Nanobody replacements at a FimD/PapC C-terminal domain

The target is a FimD/PapC C-terminal domain-containing protein from Enterobacteriaceae, possibly one domain of a longer chain.

Target sequence: MKFNTNKGTPVLIATSFGGENLPFGAEVLDENNTSIGVVNQTGAIYARVKEDKGTLLVKWGNSTDASCKVNYMLAPTKSDAQTSHIQQFTSPCLPVQGPITKGPNTELASAQ

The binder is a nanobody with this starting sequence: EVQLVESGGGLVQAGGSLRLSCVASGINVGDYDLAWYRQPPGNERDWVATIFLDVILYADSVKGRFTVSRDNAKNTLYLQMNSLEPEDTATYYCWDYNDYIWGQGTLVTVSS

Folding the sequences together gives this model.
Amino acid sequence: MKFNTNKGTPVLIATSFGGENLPFGAEVLDENNTSIGVVNQTGAIYARVKEDKGTLLVKWGNSTDASCKVNYMLAPTKSDAQTSHIQQFTSPCLPVQGPITKGPNTELASAQ
Amino acid sequence: EVQLVESGGGLVQAGGSLRLSCVASGINVGDYDLAWYRQPPGNERDWVATIFLDVILYADSVKGRFTVSRDNAKNTLYLQMNSLEPEDTATYYCWDYNDYIWGQGTLVTVSS
């Protein structure tokens, strides 16, 4: 045994922010603000994730206007002979609303 | 324990070349997702290049001038920097996407 690593699952996520490609080289952070990936030339996310689901922060600046969030959930793919080296899927990158939300009476809460 | 140690920085005139090294221990550089970042004095960290699986990506500001390579026998990631410009002045860091480890950095100063 050469290395005892949990390298996580490599993903390639097709995404966009408001219909635009993410900036090439944008940093992809996990929920602990760890850099786990980068945006490629086509605006897709290359990352290696250690959970089956979560939220990625894509950041290309210091303001909330220079970031967006991508949710992901990996499909179960364990039982096959075809070795998948990278899981590919689509998930939109959504605006980061910051700590000031719509307050306790959000649109969904109002519908209740 | 994973460790990354950068070296090869120094003072160079514009138009010159340097090769940076990132010597790894506790991982095999041939199997890991790694990056070069740089931090110019008084500024935020900038992405330089990433090797992810078998794909190498370069920031537009360095493409055609910088080349990433690996030497598995020496367990070393290299950054060959040609046609250096004063804007390339920064502390250069190696990053391990899989183990979340930064190196200590090596300073490159490009004078005009």
């Amino acid at each position: 045994m050469k290395f005892n690593t949990n390298k996580g699952t490599p993903v390639l996520i097709a995404t966009s922010f408001g219909g635009e490609n993410l900036p090439f080289g944008a940093e992809v952070l996990d929920e602990n603000n760890t850099s786990i990936g980068v945006v490629n030339q086509t605006g897709a996310i290359y990352a290696r994730v250690k959970e089956d689901k979560g939220t990625l922060l894509v950041k290309w600046g210091n303001s909330t206007d220079a970031s967006c969030k991508v949710n992901y959930m990996l499909a179960p793919t364990k039982s096959d002979a075809q070795t998948s080296h990278i899981q590919q899927f689509t998930s939109p990158c959504l605006p980061v609303q910051g700590p000031i939300t719509k307050g306790p009476n959000t649109e969904l809460a109002s519908a209740q | 324990e994973v460790q990354l140690v950068e070296s090869g920085g120094g003072l160079v005139q514009a138009g010159g070349s340097l090769r940076l090294s990132c010597v790894a221990s506790g991982i095999n550089v041939g199997d890991y997702d790694l990056a070069w970042y740089r931090q110019p004095p008084g500024n935020e960290r900038d992405w330089v290049a990433t090797i992810f699986l078998d794909v190498i990506l370069y920031a537009d500001s360095v493409k055609g001038r910088f080349t990433v390579s690996r030497d598995n026998a020496k367990n070393t990631l290299y950054l060959q920097m040609n046609s250096l410009e004063p804007e390339d002045t920064a502390t250069y860091y190696c990053w391990d996407y899989n183990d979340y480890i930064w190196g200590q950095g090596t300073l490159v100063t490009v004078s005009s």

Numbering runs sequentially along each chain and follows no antibody scheme. The target site is a face of strands and adjoining loops, where F24, I36, V38 and Y46 offer nonpolar surface near the charged K7, E27, R48 and K50. The binder covers it with its three binding loops, CDR1 to CDR3, and part of its framework. All structures and effects on binding are computed, not measured. Each variant is compared with the current lead, initially the starting design.

1. What is the binding consequence of L57V, N98G and Y100N? Result: Greatly reduced predicted binding. In the lead, CDR2 L57 rests on target F24, N40 and Y46, while CDR3 N98 and Y100 both reach target K50. Every replacement shortens a side chain, which may remove packing, but the variant has no reliable pose to confirm this.

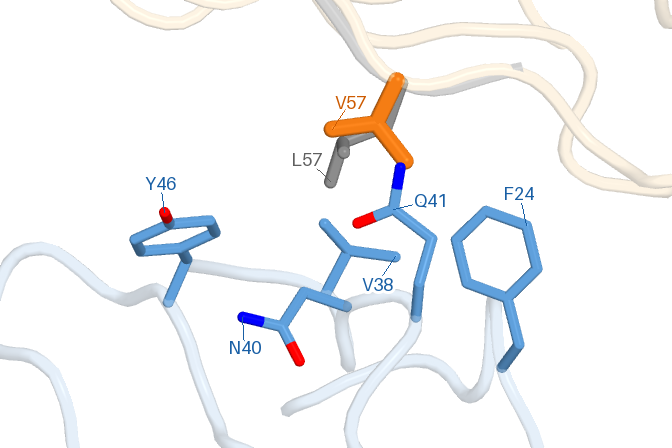
L57V overlaid on the earlier pose near target F24, N40 and Y46, with the old side chain gray, the new one orange and target residues blue. Each close-up shows one of several predicted models, with close polar atoms joined by dashes; the discussion ignores those that don't recur across predictions.

2. If the binder differs only by W95Q, how does its affinity compare? Result: Much lower predicted affinity. CDR3 W95 lies against target T34 and S35 and hydrogen-bonds to the S35 backbone. With glutamine, the model finds no convincing placement, suggesting that this particular lead depends on the ring.

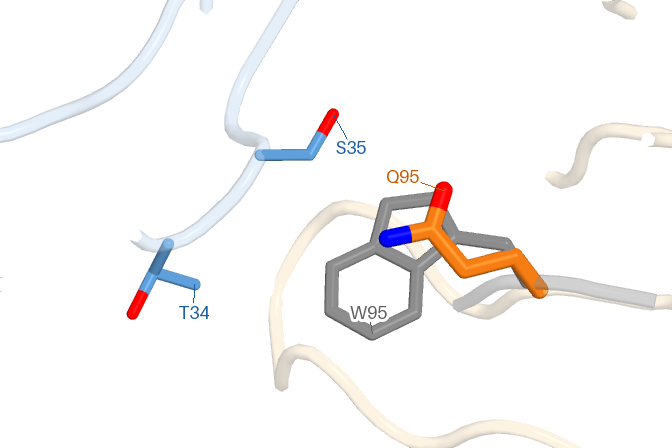
W95Q overlaid on the earlier pose beside target T34 and S35.

3. Where does N28V stand relative to the current lead? Result: About level in predicted binding, and not kept. CDR1 N28 only grazes target K2, and valine makes no lasting contact, so there seems little to lose.

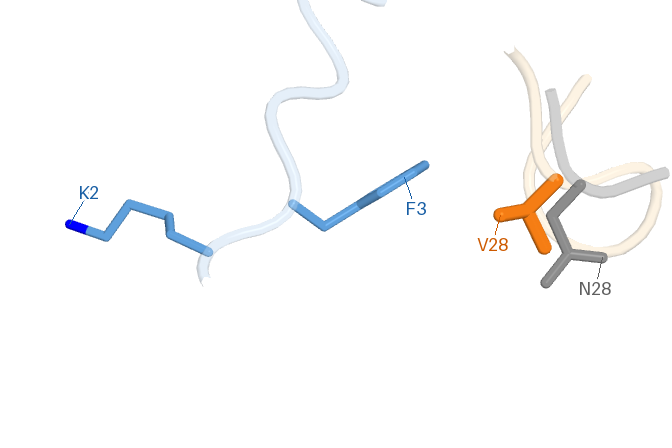
N28V near target K2 and F3.

4. What do T50A, L57P and N98D do to binding? Result: A large predicted reduction, with no dependable pose. Binder T50 originally touches target V38, L57 covers the patch around target F24, and N98 leans on target K7. Alanine offers less surface, proline constrains the backbone and aspartate adds charge; any could contribute.

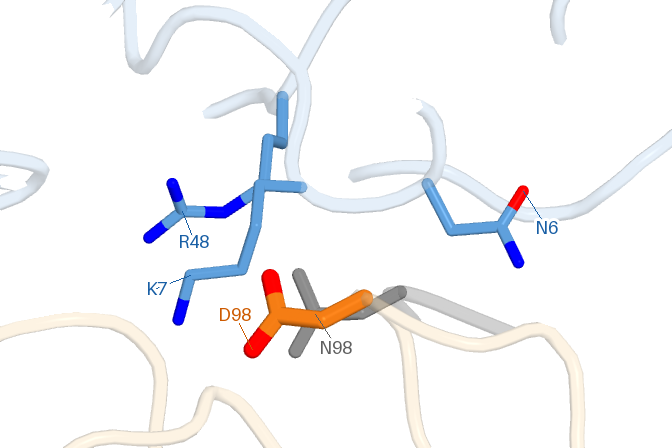
N98D near target N6, K7 and R48.

5. How does affinity compare with Y97W alone? Result: It is predicted to be far lower. CDR3 Y97 lies along target S35, I36 and G37. Glycine lets a ring approach the strand closely, and the larger indole may not fit there, though its placement is uncertain.

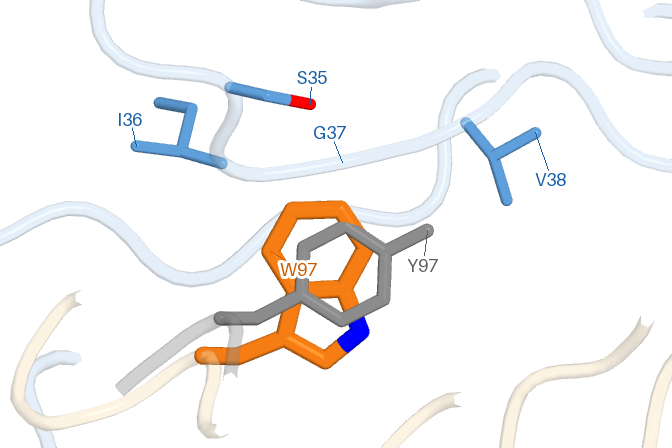
Y97W beside target S35, I36, G37 and V38.

6. Where do G26F, D33S and L53H place the binder? Result: Far behind in predicted binding, without a trustworthy pose. In the lead, G26 brushes target F3, D33 forms a salt bridge with target R48, and L53 meets target P10 and I86. Losing the charge pair is a plausible cause, but it is not tested alone.

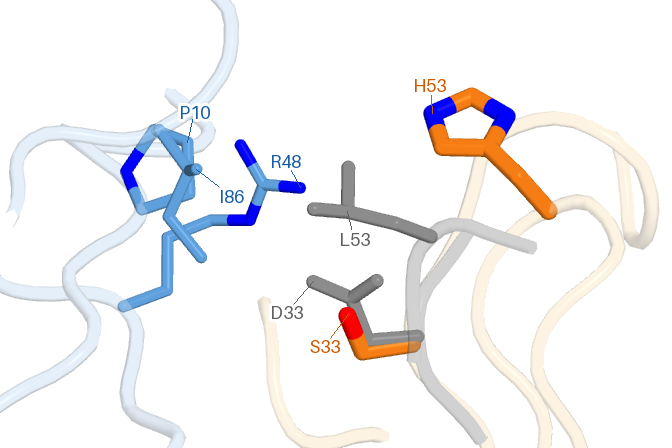
L53H and D33S overlaid on the earlier pose near target P10, R48 and I86.

7. How do N28V, L53D and W95Y affect binding? Result: Reduced predicted binding, with the new contacts unresolved. N28V alone changes little, so suspicion falls on placing a charge by nonpolar target P10 and I86, or on changing the ring beside target S35.

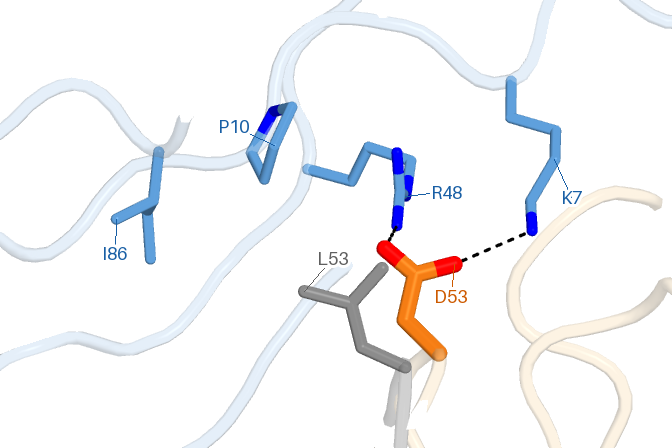
L53D near target K7, P10, R48 and I86.

8. How does a version with I27M, L57W and Y97W compare? Result: Much lower expected affinity, and no settled pose. Binder I27 has no regular target contact, while L57 and Y97 sit against target Y46 and G37, respectively. Y97W is damaging alone and may suffice to explain the loss.

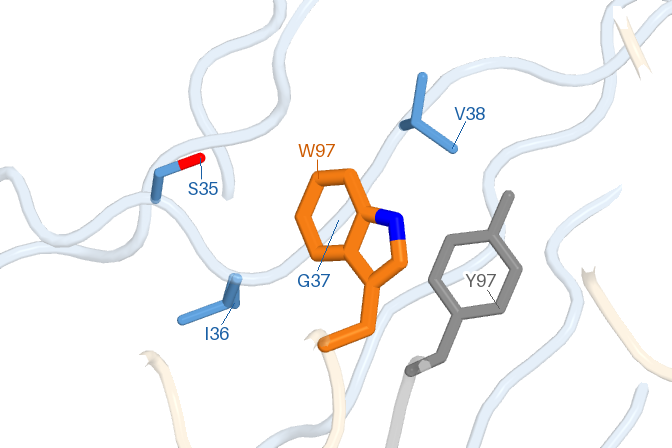
Y97W with target S35, I36, G37 and V38.

9. Where does Y32F stand? Result: Roughly level in predicted binding, and not kept. Removing this CDR1 hydroxyl removes a hydrogen bond to target T5. The ring instead rests on target K7, which may compensate.

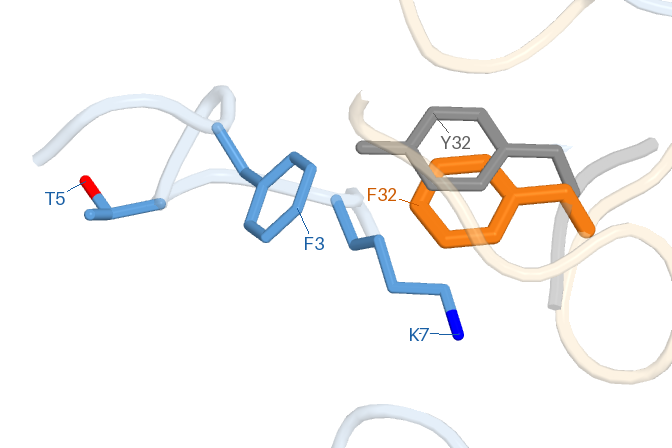
Y32F near target F3, T5 and K7.

10. What is the consequence of Y32W? Result: Essentially unaltered predicted binding, so the lead stays. Tryptophan also trades target T5 for K7, suggesting that ring size matters little here.

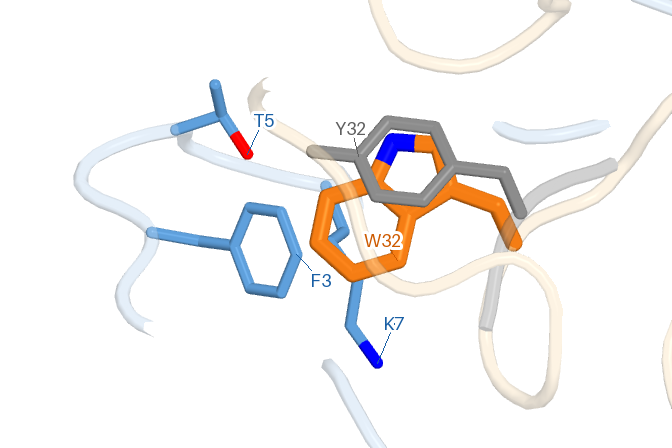
Y32W near target F3, T5 and K7.

11. How does affinity compare with Y32E, D99E and Y100R? Result: Higher predicted affinity, making this the current lead. Binder E32 exchanges the hydrogen bond to target T5 for a salt bridge with K7. E99 skims target N6, where D99 had no stable contact. R100 retains tyrosine's packing on target T34, I36 and K50, adding a salt bridge to D30 and a hydrogen bond to the R48 backbone, despite the nearby positive K50. Charge pairing may explain the gain, but no replacement is isolated.

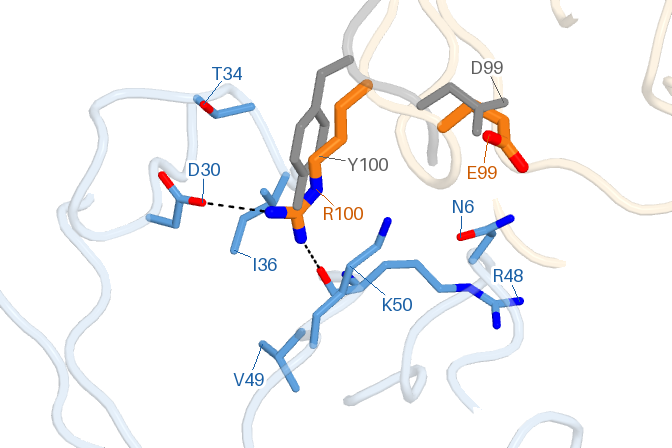
Y100R and D99E near target N6, D30, R48 and K50.

12. Where do L53A, E99S and R100Q leave the binder? Result: Far behind in predicted binding, with no reliable placement. Alanine trims the side chain touching target I86, serine replaces one grazing N6, and glutamine cannot form the salt bridge with D30. Their shares of the loss are unknown.

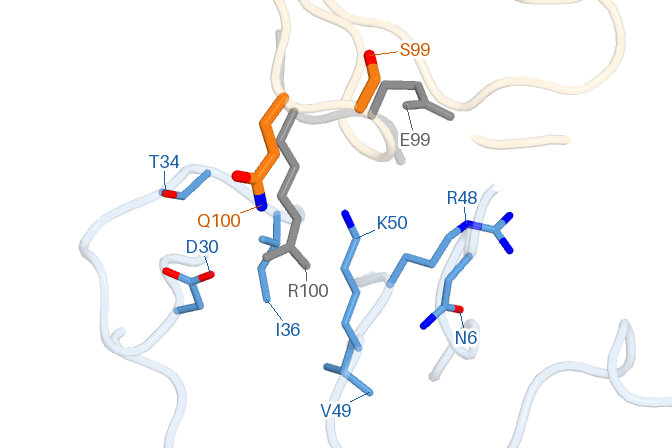
R100Q and E99S near target N6, D30, R48 and K50.

13. What does T50P do to binding? Result: Reduced predicted binding. Proline still touches target V38, but binder F52 leaves target P10 and gains G37, while binder N98 moves a hydrogen bond from the target's K7 backbone to G8. Proline's backbone constraint may disturb the fit, despite a new hydrogen bond from binder W47 to target G25.

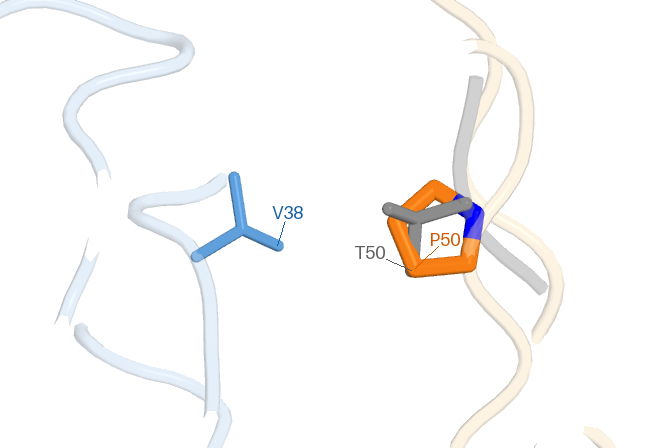
T50P beside target V38.

14. If the current lead changes only by W95Q, how does affinity compare? Result: Much higher predicted affinity, and the replacement is kept. Glutamine preserves the hydrogen bond to the target's S35 backbone while giving up the ring's packing. Binder N98 gains contact with target R48, and binder Y37 loses its hydrogen bond to S35. These contacts do not readily explain so large a gain. The reversal from variant 2 shows a dependence on the replacements from variant 11, which perhaps let CDR3 settle better with a smaller residue.

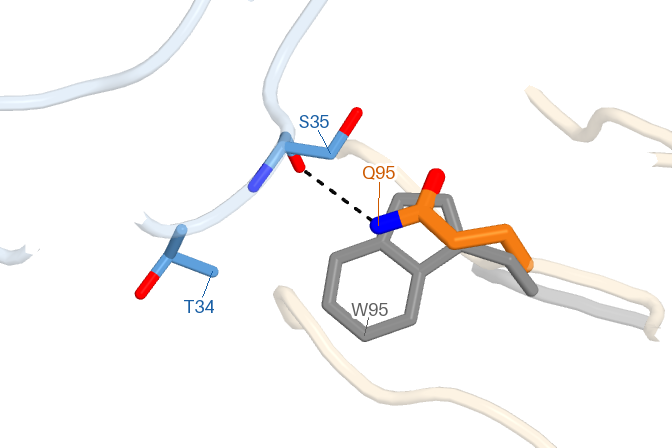
W95Q beside target T34 and S35.

15. Where does the G26L, N28D and L34F variant stand? Result: Ahead in predicted binding, with all three carried forward. None of these CDR1 positions holds a persistent contact in the previous lead. Now L26 lies against target F3 and pairs with it backbone to backbone, while D28 forms a salt bridge with target K2. F34 stays out of steady contact. Elsewhere, binder E99 gains a hydrogen bond to target T5, and some packing on target R48 and F24 is lost. Engaging the target's N-terminal segment probably supplies the benefit.

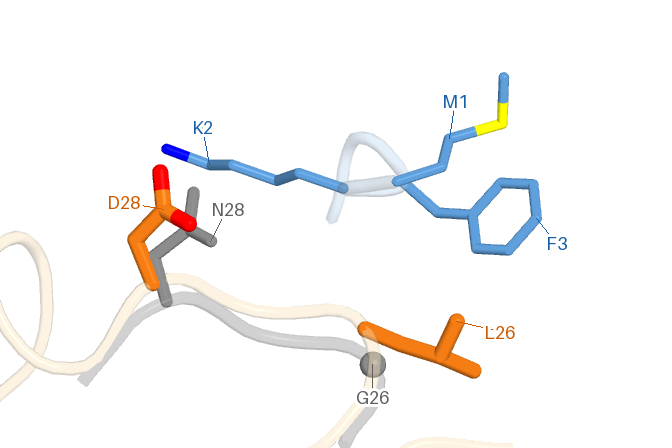
G26L and N28D near target M1, K2 and F3.

16. What is the effect of F52R, L53F and N98T? Result: Greatly reduced predicted binding, in a shifted pose. Binder F52 originally nestles among target P10, Y46, A47 and R48. Arginine turns toward target S35 and G37, and F53 takes the vacated patch while still touching I86. T98 loses asparagine's bonds to target K7 and K50. Binder E32 also loses its salt bridge and W47 leaves target F24, so refilling the patch from the next position appears costly.

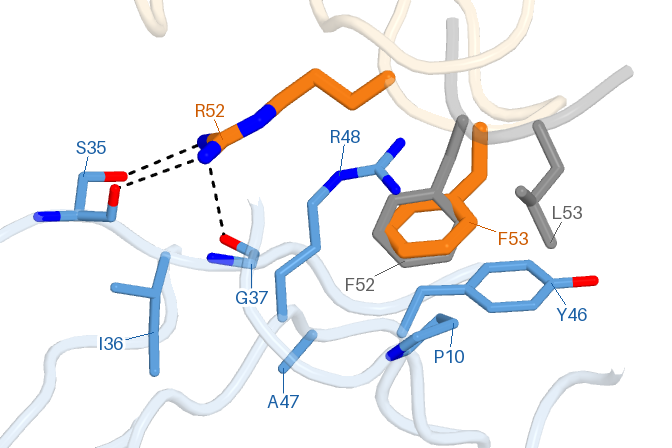
F52R and L53F near target P10, S35, G37, Y46 and R48.

17. How does affinity compare with R100G alone? Result: Comparable predicted affinity, and the lead keeps arginine. Glycine merely brushes target T34 and S35, giving up the D30 salt bridge and the arginine's packing. The contacts do not explain this tolerance, although relief of repulsion from target K50 may offset the losses.

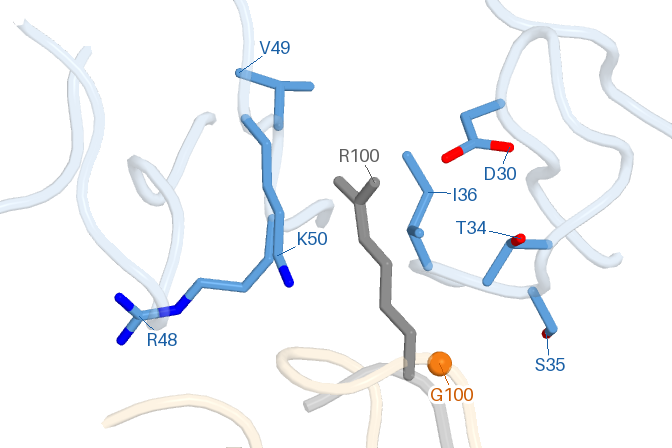
R100G near target D30, T34, S35 and K50.

18. Where do Y58R, Y97P and E99F place the binder? Result: Far behind in predicted binding, with no credible pose. In the lead, Y58 skims target F24, Y97 covers S35, I36, G37 and R48, and E99 hydrogen-bonds to T5. Exchanging the Y97 ring for proline is a likely cause, though not separately tested.

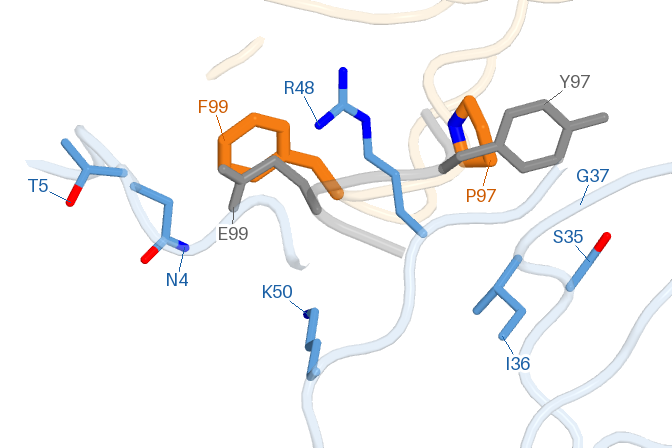
Y97P and E99F near target T5, S35, I36, G37 and R48.

The best design is variant 15, which carries G26L, N28D, Y32E, L34F, W95Q, D99E and Y100R. Its interface is confidently modelled, and it is predicted to bind far better than the start.

Final sequence: EVQLVESGGGLVQAGGSLRLSCVASLIDVGDEDFAWYRQPPGNERDWVATIFLDVILYADSVKGRFTVSRDNAKNTLYLQMNSLEPEDTATYYCQDYNERIWGQGTLVTVSS

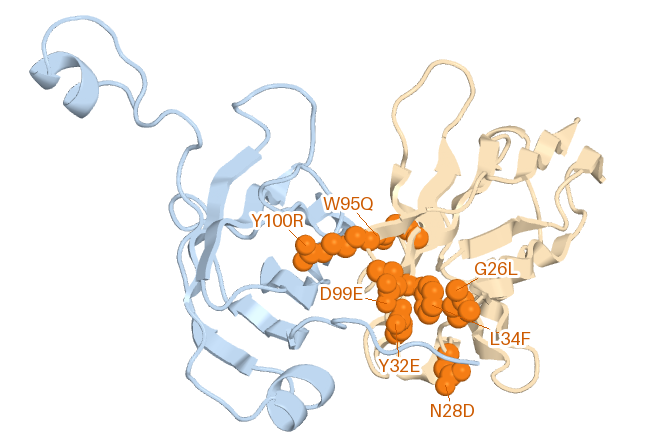
The final complex, with the target pale blue, the binder pale orange and side chains that differ from the start as orange spheres.

What does this target want from a binder? The predictions favor a nonpolar and aromatic center: binder F52 against target P10 and Y46, Y97 along target S35 to G37, W47 and L57 around target F24, and L53 by target I86. Around it, they favor an acidic CDR1, with D28 and D31 facing target K2, E32 facing K7 and D33 facing R48. Binder L26 adds packing on target F3, and framework R45 pairs with target E27. In CDR3, the amides of Q95 and N98 bond to the target's backbone, though Q95 is favored only once E32, E99 and R100 are present. Position 100 accepts glycine in the final design, despite arginine's extensive contacts.

The predictions disfavor tryptophan at binder position 97 and proline at 50. Every combination that replaces D33, F52, L53, L57 or N98 also fares worse, so those residues are best retained, although none is tested alone.